The target is a DinI family protein from Pasteurellaceae.

Target sequence: MMQQSIDLALLKPQSIKEPQFLKAIAIVEEKLKQEYPNAIVRVRQSPSMSGLSVFGFGKNGRKEIEFFLENLFNDSYLFDEY

Starting antibody Fv, with VH and VL each numbered sequentially: VH: QVQLQQSDAELVKPGASVKISCKASGYDITKSRIHWVKQKPEQGLEWIGYINPENGITKYNEKFKGKATLTADKSSSTAYMQLNSLTSEDSAVYFCKMTSPAYWGQGTTLTVSS VL: DIVMTQSQKFMSTSLGNRVSVTCKASQNVYFLVAWFQQKPGQSPKTLIYSAESRHSGVPDRFTGSGSGTDFTLTINNVQSEDLAEYFCQQQFNAPFTFGGGTKLEIK

Predicted complex (target, then binder):
Amino acid sequence: MMQQSIDLALLKPQSIKEPQFLKAIAIVEEKLKQEYPNAIVRVRQSPSMSGLSVFGFGKNGRKEIEFFLENLFNDSYLFDEY
Amino acid sequence: QVQLQQSDAELVKPGASVKISCKASGYDITKSRIHWVKQKPEQGLEWIGYINPENGITKYNEKFKGKATLTADKSSSTAYMQLNSLTSEDSAVYFCKMTSPAYWGQGTTLTVSS
Amino acid sequence: DIVMTQSQKFMSTSLGNRVSVTCKASQNVYFLVAWFQQKPGQSPKTLIYSAESRHSGVPDRFTGSGSGTDFTLTINNVQSEDLAEYFCQQQFNAPFTFGGGTKLEIK
């Protein structure tokens, strides 16, 4: 089966309150689903460490998804403390 | 507490360049992106760009590419914005601000006059 | 670029009243809107971030609301020191654009 999937686990920075962080990762999940509409996408909070698992996208798929996420994070205030 | 102190007002001639500084005190500059904002009299605020002092990543508003260059010096906790090829349209008050915590510098007035 | 529109350039009110400053985004910015206060001759100060959260030291008579494209800053019990210009900014997608500002006058 070549079902595309993206599983992103994100460690919450200490500087961000949990309700804010949960809103932010829900937006990341929505943006990933919009960019990759045929993929099963899950974005979740991790208590220990961040991680990305990518399946069904071929050799360079992981790097392309990492680049998309990096741009999303750099182009927004999603994970910034106030 | 946290304070962003900007360099003094500048009076310069067209065609010159200027480098505005923004020194952070009471906070580790590497823990926040440093943004720059332009404000002209009777006009709104324009976002110029940011620098992340930790890793050197910059992002520019396309309108200011080639006009502004953003740098930072971690050891002095200072961010800089250089403005090139100045014209009267560059006369404005320029602010630095942190993303987190969201504090603003006091502003630096640039006057470009022949 | 995302356009932020503050349709009211000027507002006038009396001490103790409630006023609302509106800001509309040209596309979905989710909850990522901040509000700033700028008094004459001063730098802006952050009032509200993430649409609804007050920045440190901001009186609770300032409240923010909205999501998506429509945002409101409400000032309850207006005080004389609230004489200022108020700006919204979307913080969802660079370039991080500002609204045109709303100047509040107190009669």

All structures and binding outcomes here are computed predictions, and none has been measured experimentally.

Trial 1 pairs VL L32M with VL Y49H and is expected to reduce affinity relative to the starting design. VL Met32 lies against target Tyr77 and Leu78 as the leucine does, and framework VL His49 takes over the tyrosine's contact with target Tyr82. Since the partners are unchanged, the contacts do not explain the decline. The starting design remains the running best.

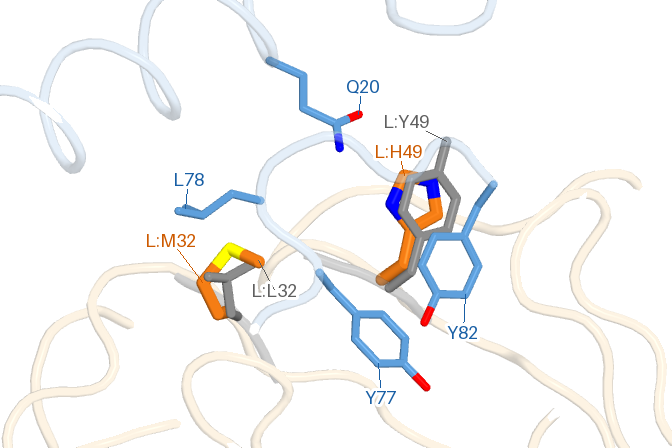
VL L32M and Y49H near target Tyr77, Leu78 and Tyr82, with old side chains gray, new ones orange and target residues blue. Throughout, dashed lines are the polar contacts of just the one model drawn; some don't hold up in repeat predictions, and the text doesn't count them.

In trial 2, VH Y50R and VL Y49F are expected to reduce affinity sharply. VH Arg50 keeps the hydrogen bond to the target's Asn74 backbone, and VL Phe49 still meets target Tyr82. Elsewhere, VH Arg33 loses its bonds to the backbone of target Asn74 and Ser76, and VH Lys97 its bond to target Tyr77. An added positive charge may unsettle these basic side chains.

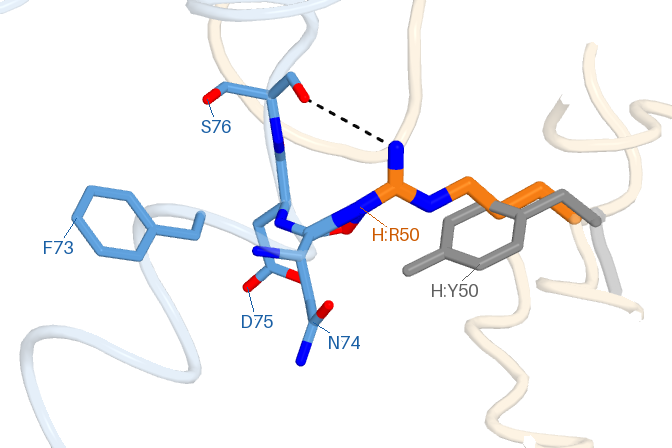
VH Y50R beside target Phe73, Asn74, Asp75 and Ser76.

Trial 3 brings VH A102M and VL Q89Y, with a large expected reduction in affinity. In the running best, VH Ala102 rests against target Tyr82 and VL Gln89 only grazes target Tyr77. The variant has no reliable modelled complex, so crowding by the larger side chains is only a guess.

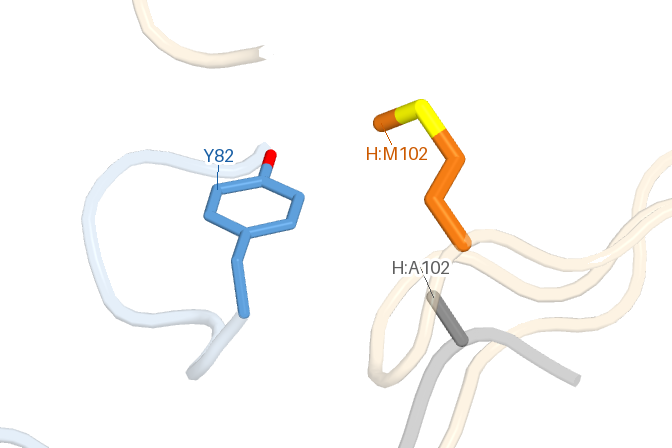
VH A102M with target Tyr82.

With VH Y27R and VL F92Q, trial 4 is expected to reduce affinity. VH Arg27, in CDR-H1, forms a salt bridge to target Glu81 where the tyrosine has no stable contact. VL Gln92, in CDR-L3, trades packing against target Lys31 for a hydrogen bond, and VH Thr99 gains one to target Asp80. New polar contacts need not help, perhaps because they must first displace water.

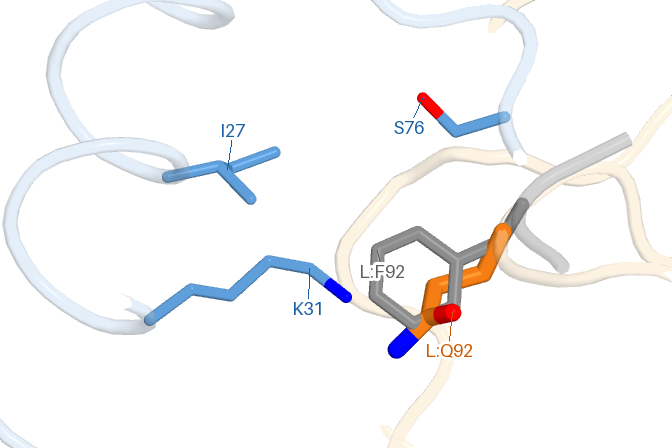
VL F92Q among target Ile27, Lys31 and Ser76.

Trial 5 combines VL L32V and VL F92K, and affinity is expected to be greatly reduced. No trustworthy binding arrangement emerges. Valine may be too short to reach target Tyr77 and Leu78 as VL Leu32 does, while lysine would put a like charge where VL Phe92 touches target Lys31.

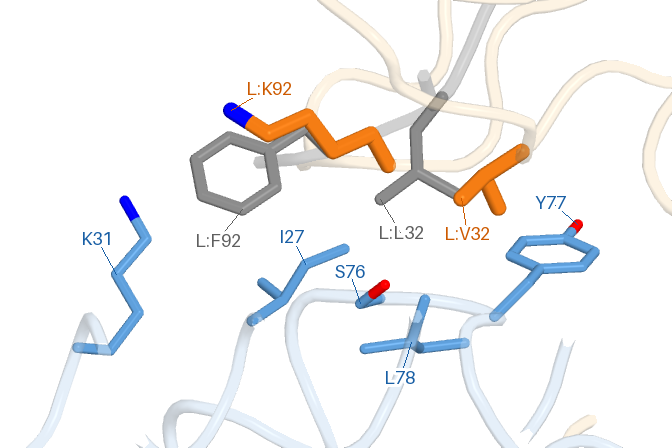
VL F92K and L32V with target Ile27, Lys31, Tyr77 and Leu78.

VH Y50W and VL Y30E, in trial 6, are expected to reduce affinity substantially. VH Trp50 keeps the bond to the target's Asn74 backbone and adds packing there. VL Tyr30, in CDR-L1, lies against target Ile27 and Glu30 and hydrogen-bonds to the latter, whereas the replacement glutamate keeps only the Ile27 contact. Repulsion between the two acids is a plausible cause.

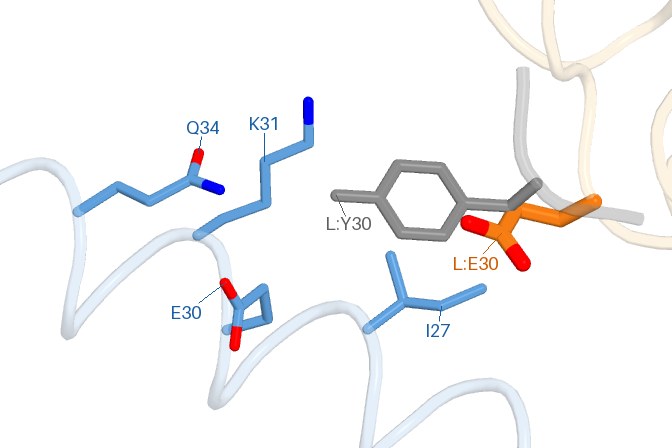
VL Y30E facing target Ile27, Glu30, Lys31 and Gln34.

For trial 7, VL F92Y and VL F96Q, the expectation is a steep reduction in affinity. The original CDR-L3 phenylalanines cover target Lys31 and the target's Asp75 to Tyr77 stretch, respectively. The variant's position on the target is too uncertain to show which mutation matters.

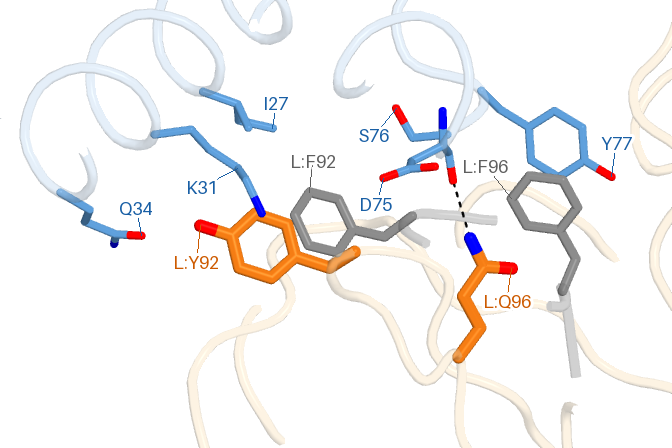
VL F92Y and F96Q near target Lys31, Asp75, Ser76 and Tyr77.

Trial 8 introduces VH I57F and VL F31Y, which are expected to enhance affinity. In CDR-H2, VH Phe57 packs against target Asn74, which the isoleucine only brushes. VL Tyr31 keeps its ring against target Lys23 and Ile27, and hydrogen-bonds to target Gln20 as VL Ser50 loses its own bond to that residue. Fuller packing or the new hydroxyl could be responsible. Both mutations join the running best.

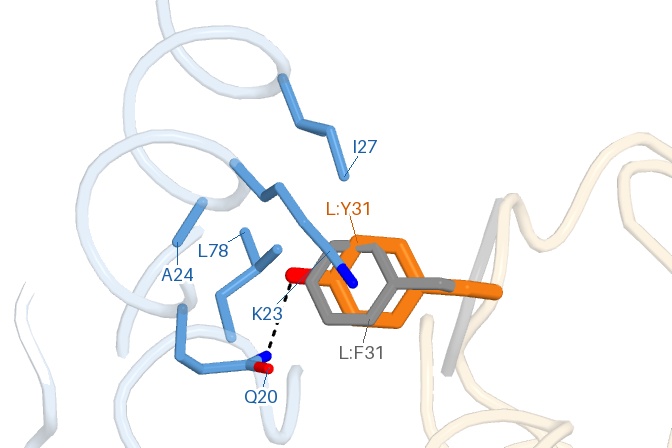
VL F31Y alongside target Gln20, Lys23 and Ile27.

In trial 9, VH F57Q with VL N93I is expected to reduce affinity. VH Gln57 gives up most of the contact with target Asn74, and VL Ile93 remains as marginal to target Asp75 as the asparagine. This suggests that hydrophobic packing at VH position 57 is useful.

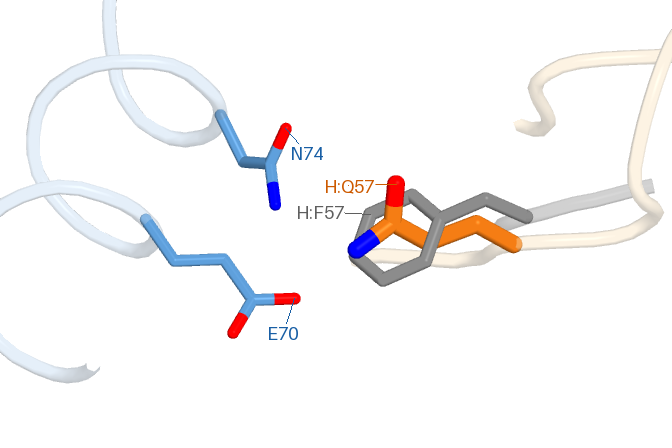
VH F57Q near target Glu70 and Asn74.

Trial 10, VH T99I plus VL N93H, brings an expected reduction in affinity. In CDR-H3, VH Ile99 extends the threonine's packing from target Tyr77 to Asp80, and VL His93 moves closer against target Asp75. However, VH Lys97 loses its hydrogen bond to target Tyr77. A larger, nonpolar side chain may sit poorly in this polar cluster.

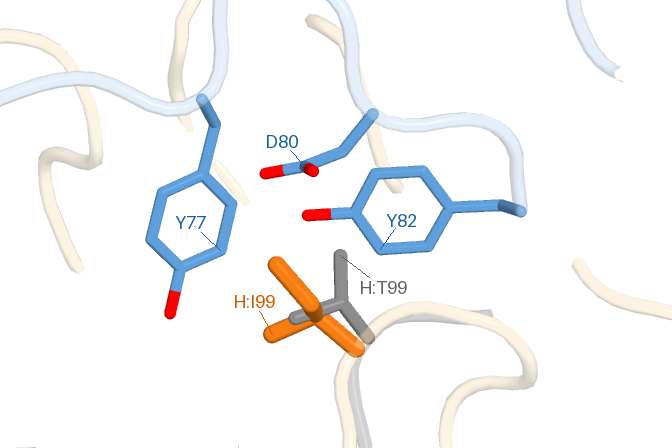
VH T99I with target Tyr77, Asp80 and Tyr82.

VL L32F and VL Q91D make up trial 11, where affinity is expected to be severely reduced. Both original residues lie against target Tyr77, and VL Gln91 also bonds backbone to backbone with it and hydrogen-bonds to target Tyr82. No dependable complex is modelled. Extra bulk, or an acid beside this already acidic target loop, could be disruptive.

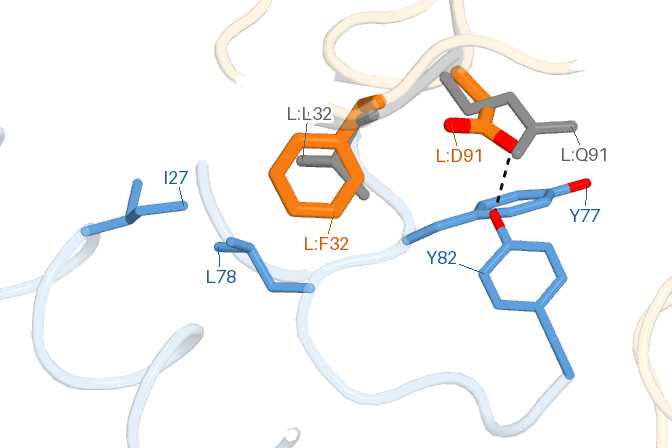
VL Q91D and L32F around target Tyr77, Leu78 and Tyr82.

Trial 12 tests VH F57L and VL F92L and is expected to leave affinity about the same. VH Leu57 preserves the packing on target Asn74, while VL Leu92 only skims target Lys31, Asp75 and Ser76. VL Tyr31 gains a bond to the target's Ala24 backbone. Neither aromatic ring seems essential, though opposing effects could cancel. The running best stays as it is.

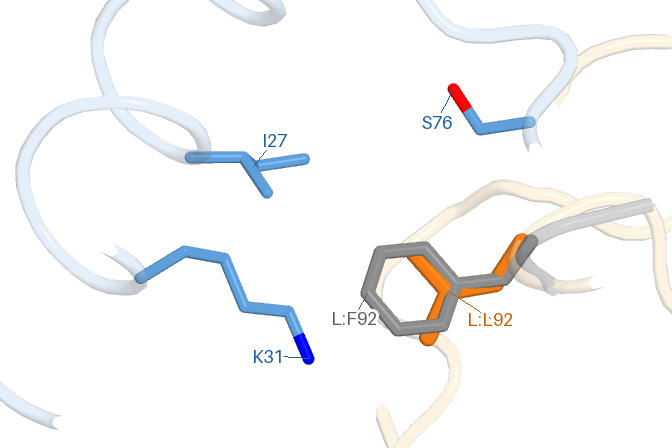
VL F92L beside target Ile27, Lys31 and Ser76.

In trial 13, VH T99S and VL F96N are expected to enhance affinity. VH Ser99 stays against target Tyr77 and adds a hydrogen bond to target Asp80. VL Asn96 exchanges the ring's broad packing for a bond to the target's Asp75 backbone, as VL Ala94 loses its own. VH Tyr50 switches its bond from the target's Asn74 backbone to Asp75, and it and VH Arg33 now pack against Asn74.

Small polar side chains may let this loop settle differently. The longer glutamine at VL position 96 fares poorly in trial 7, but with a different partner mutation. Both new residues enter the running best.

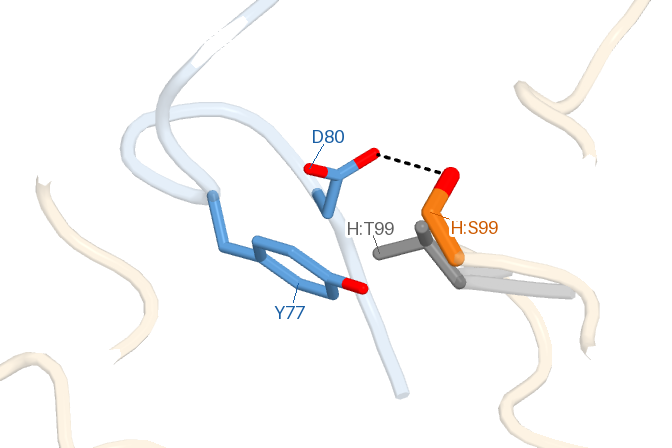
VH T99S near target Tyr77 and Asp80, with the old binder laid onto the new pose.

With VH P101K and VL F92D, trial 14 is expected to enhance affinity. VH Pro101 hardly reaches target Glu81, but the lysine packs against Glu81 and Tyr82 and bonds backbone to backbone with Glu81. Unlike proline, it has a backbone NH to offer. VH Tyr27 also engages target Glu81, and VH Ser100 gains a backbone bond to target Asp80 while losing packing there.

VL Asp92 replaces packing on target Lys31 with a salt bridge. Charge matching would fit the other variants at this position, though none isolates its effect. Both mutations are carried forward.

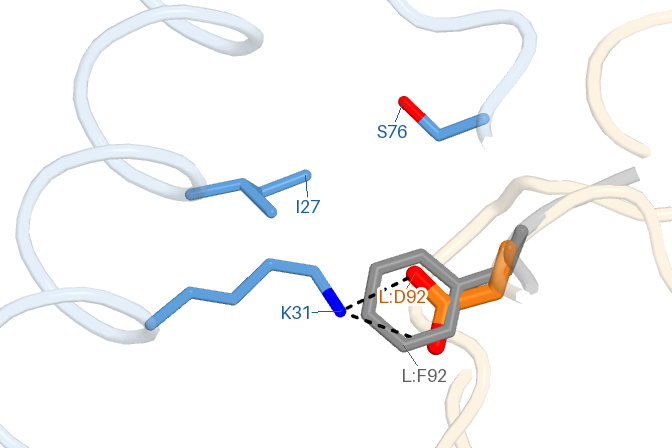
VL F92D with target Ile27, Lys31 and Ser76.

Affinity is expected to be reduced in trial 15, which makes VH S100R and VL Y49F. VH Arg100 replaces the serine's hydrogen bonds to target Asp80 and the Glu81 backbone with a salt bridge to Asp80 and a bond to the target's Phe79 backbone. VH Lys101 gains a salt bridge to target Glu81, but VH Tyr27 lets go of it. VL Phe49 still meets target Tyr82. The serine's close bonding may be worth more than the added charge pairs.

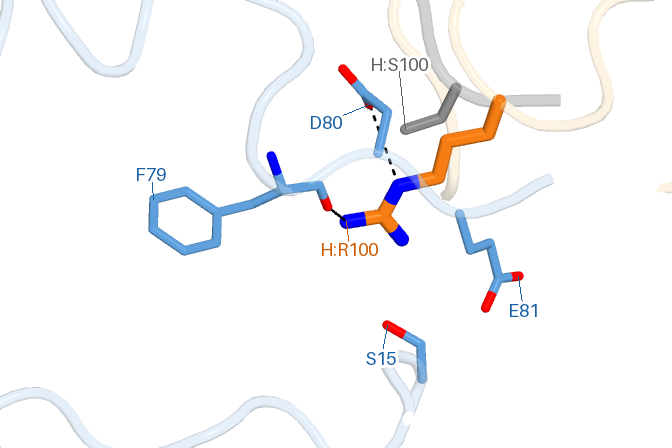
VH S100R near target Phe79, Asp80 and Glu81.

Trial 16 pairs VH S100M with VL Y30I, and a major reduction in affinity is expected. VH Met100 lies against target Asp80 and Glu81 without the serine's hydrogen bonds, while VL Ile30 keeps target Ile27 but loses Glu30. VH Tyr27 again releases target Glu81, and new VL contacts with target Tyr82 apparently do not compensate. Both mutations remove a hydroxyl that serves an acidic residue.

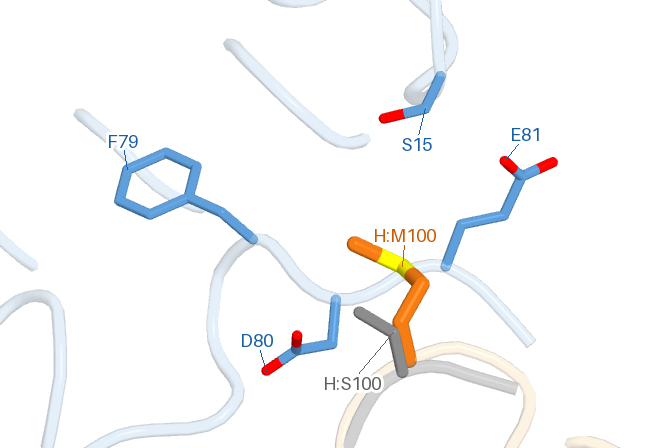
VH S100M beside target Phe79, Asp80 and Glu81.

The overall best is the design from trial 14, carrying VH I57F, T99S and P101K with VL F31Y, F92D and F96N. Its interface is modelled with confidence, and it is expected to enhance affinity greatly over the starting design.

Final sequence: VH: QVQLQQSDAELVKPGASVKISCKASGYDITKSRIHWVKQKPEQGLEWIGYINPENGFTKYNEKFKGKATLTADKSSSTAYMQLNSLTSEDSAVYFCKMSSKAYWGQGTTLTVSS VL: DIVMTQSQKFMSTSLGNRVSVTCKASQNVYYLVAWFQQKPGQSPKTLIYSAESRHSGVPDRFTGSGSGTDFTLTINNVQSEDLAEYFCQQQDNAPNTFGGGTKLEIK

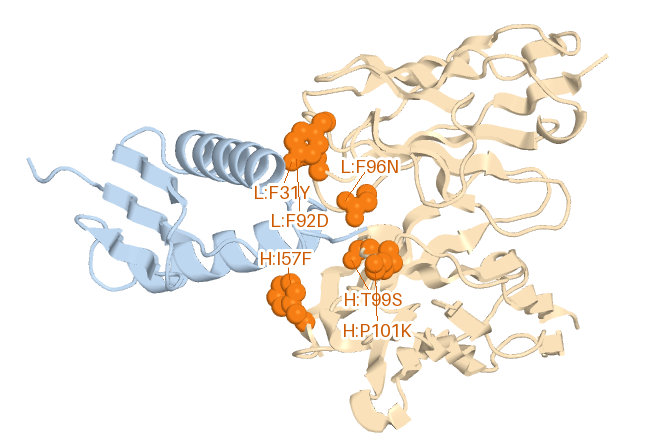
The whole final complex, with the target pale blue, the binder pale orange and side chains that differ from the start as orange spheres.

The predictions favor a binder that grips the target's Asn74 to Tyr82 stretch with both chains. Target Tyr77 is central, held by hydrogen bonds from VH His35, VH Lys97 and the VL Gln91 backbone, and by packing from VL Leu32. Target Asp75 and Asp80 pair with VH Lys59 and VH Arg33, respectively. Around these acids, the favored residues are compact hydrogen-bonders: serines at VH 99 and 100 and asparagine at VL 96. Lysine at VH 101 adds backbone bonding to target Glu81, and phenylalanine or perhaps leucine at VH 57 covers target Asn74.

Along the target helix, the predictions favor tyrosines at VL 30 and 31 against target Lys23, Ile27 and Glu30, and aspartate at VL 92 opposite target Lys31. They argue against like charges facing target Glu30 or Lys31, bulkier residues at VH 99, 100 or 102, and replacing VH Tyr50, VL Leu32, VL Tyr49 or VL Gln91. Because every trial changes two residues, each of these preferences is an inference from paired mutations.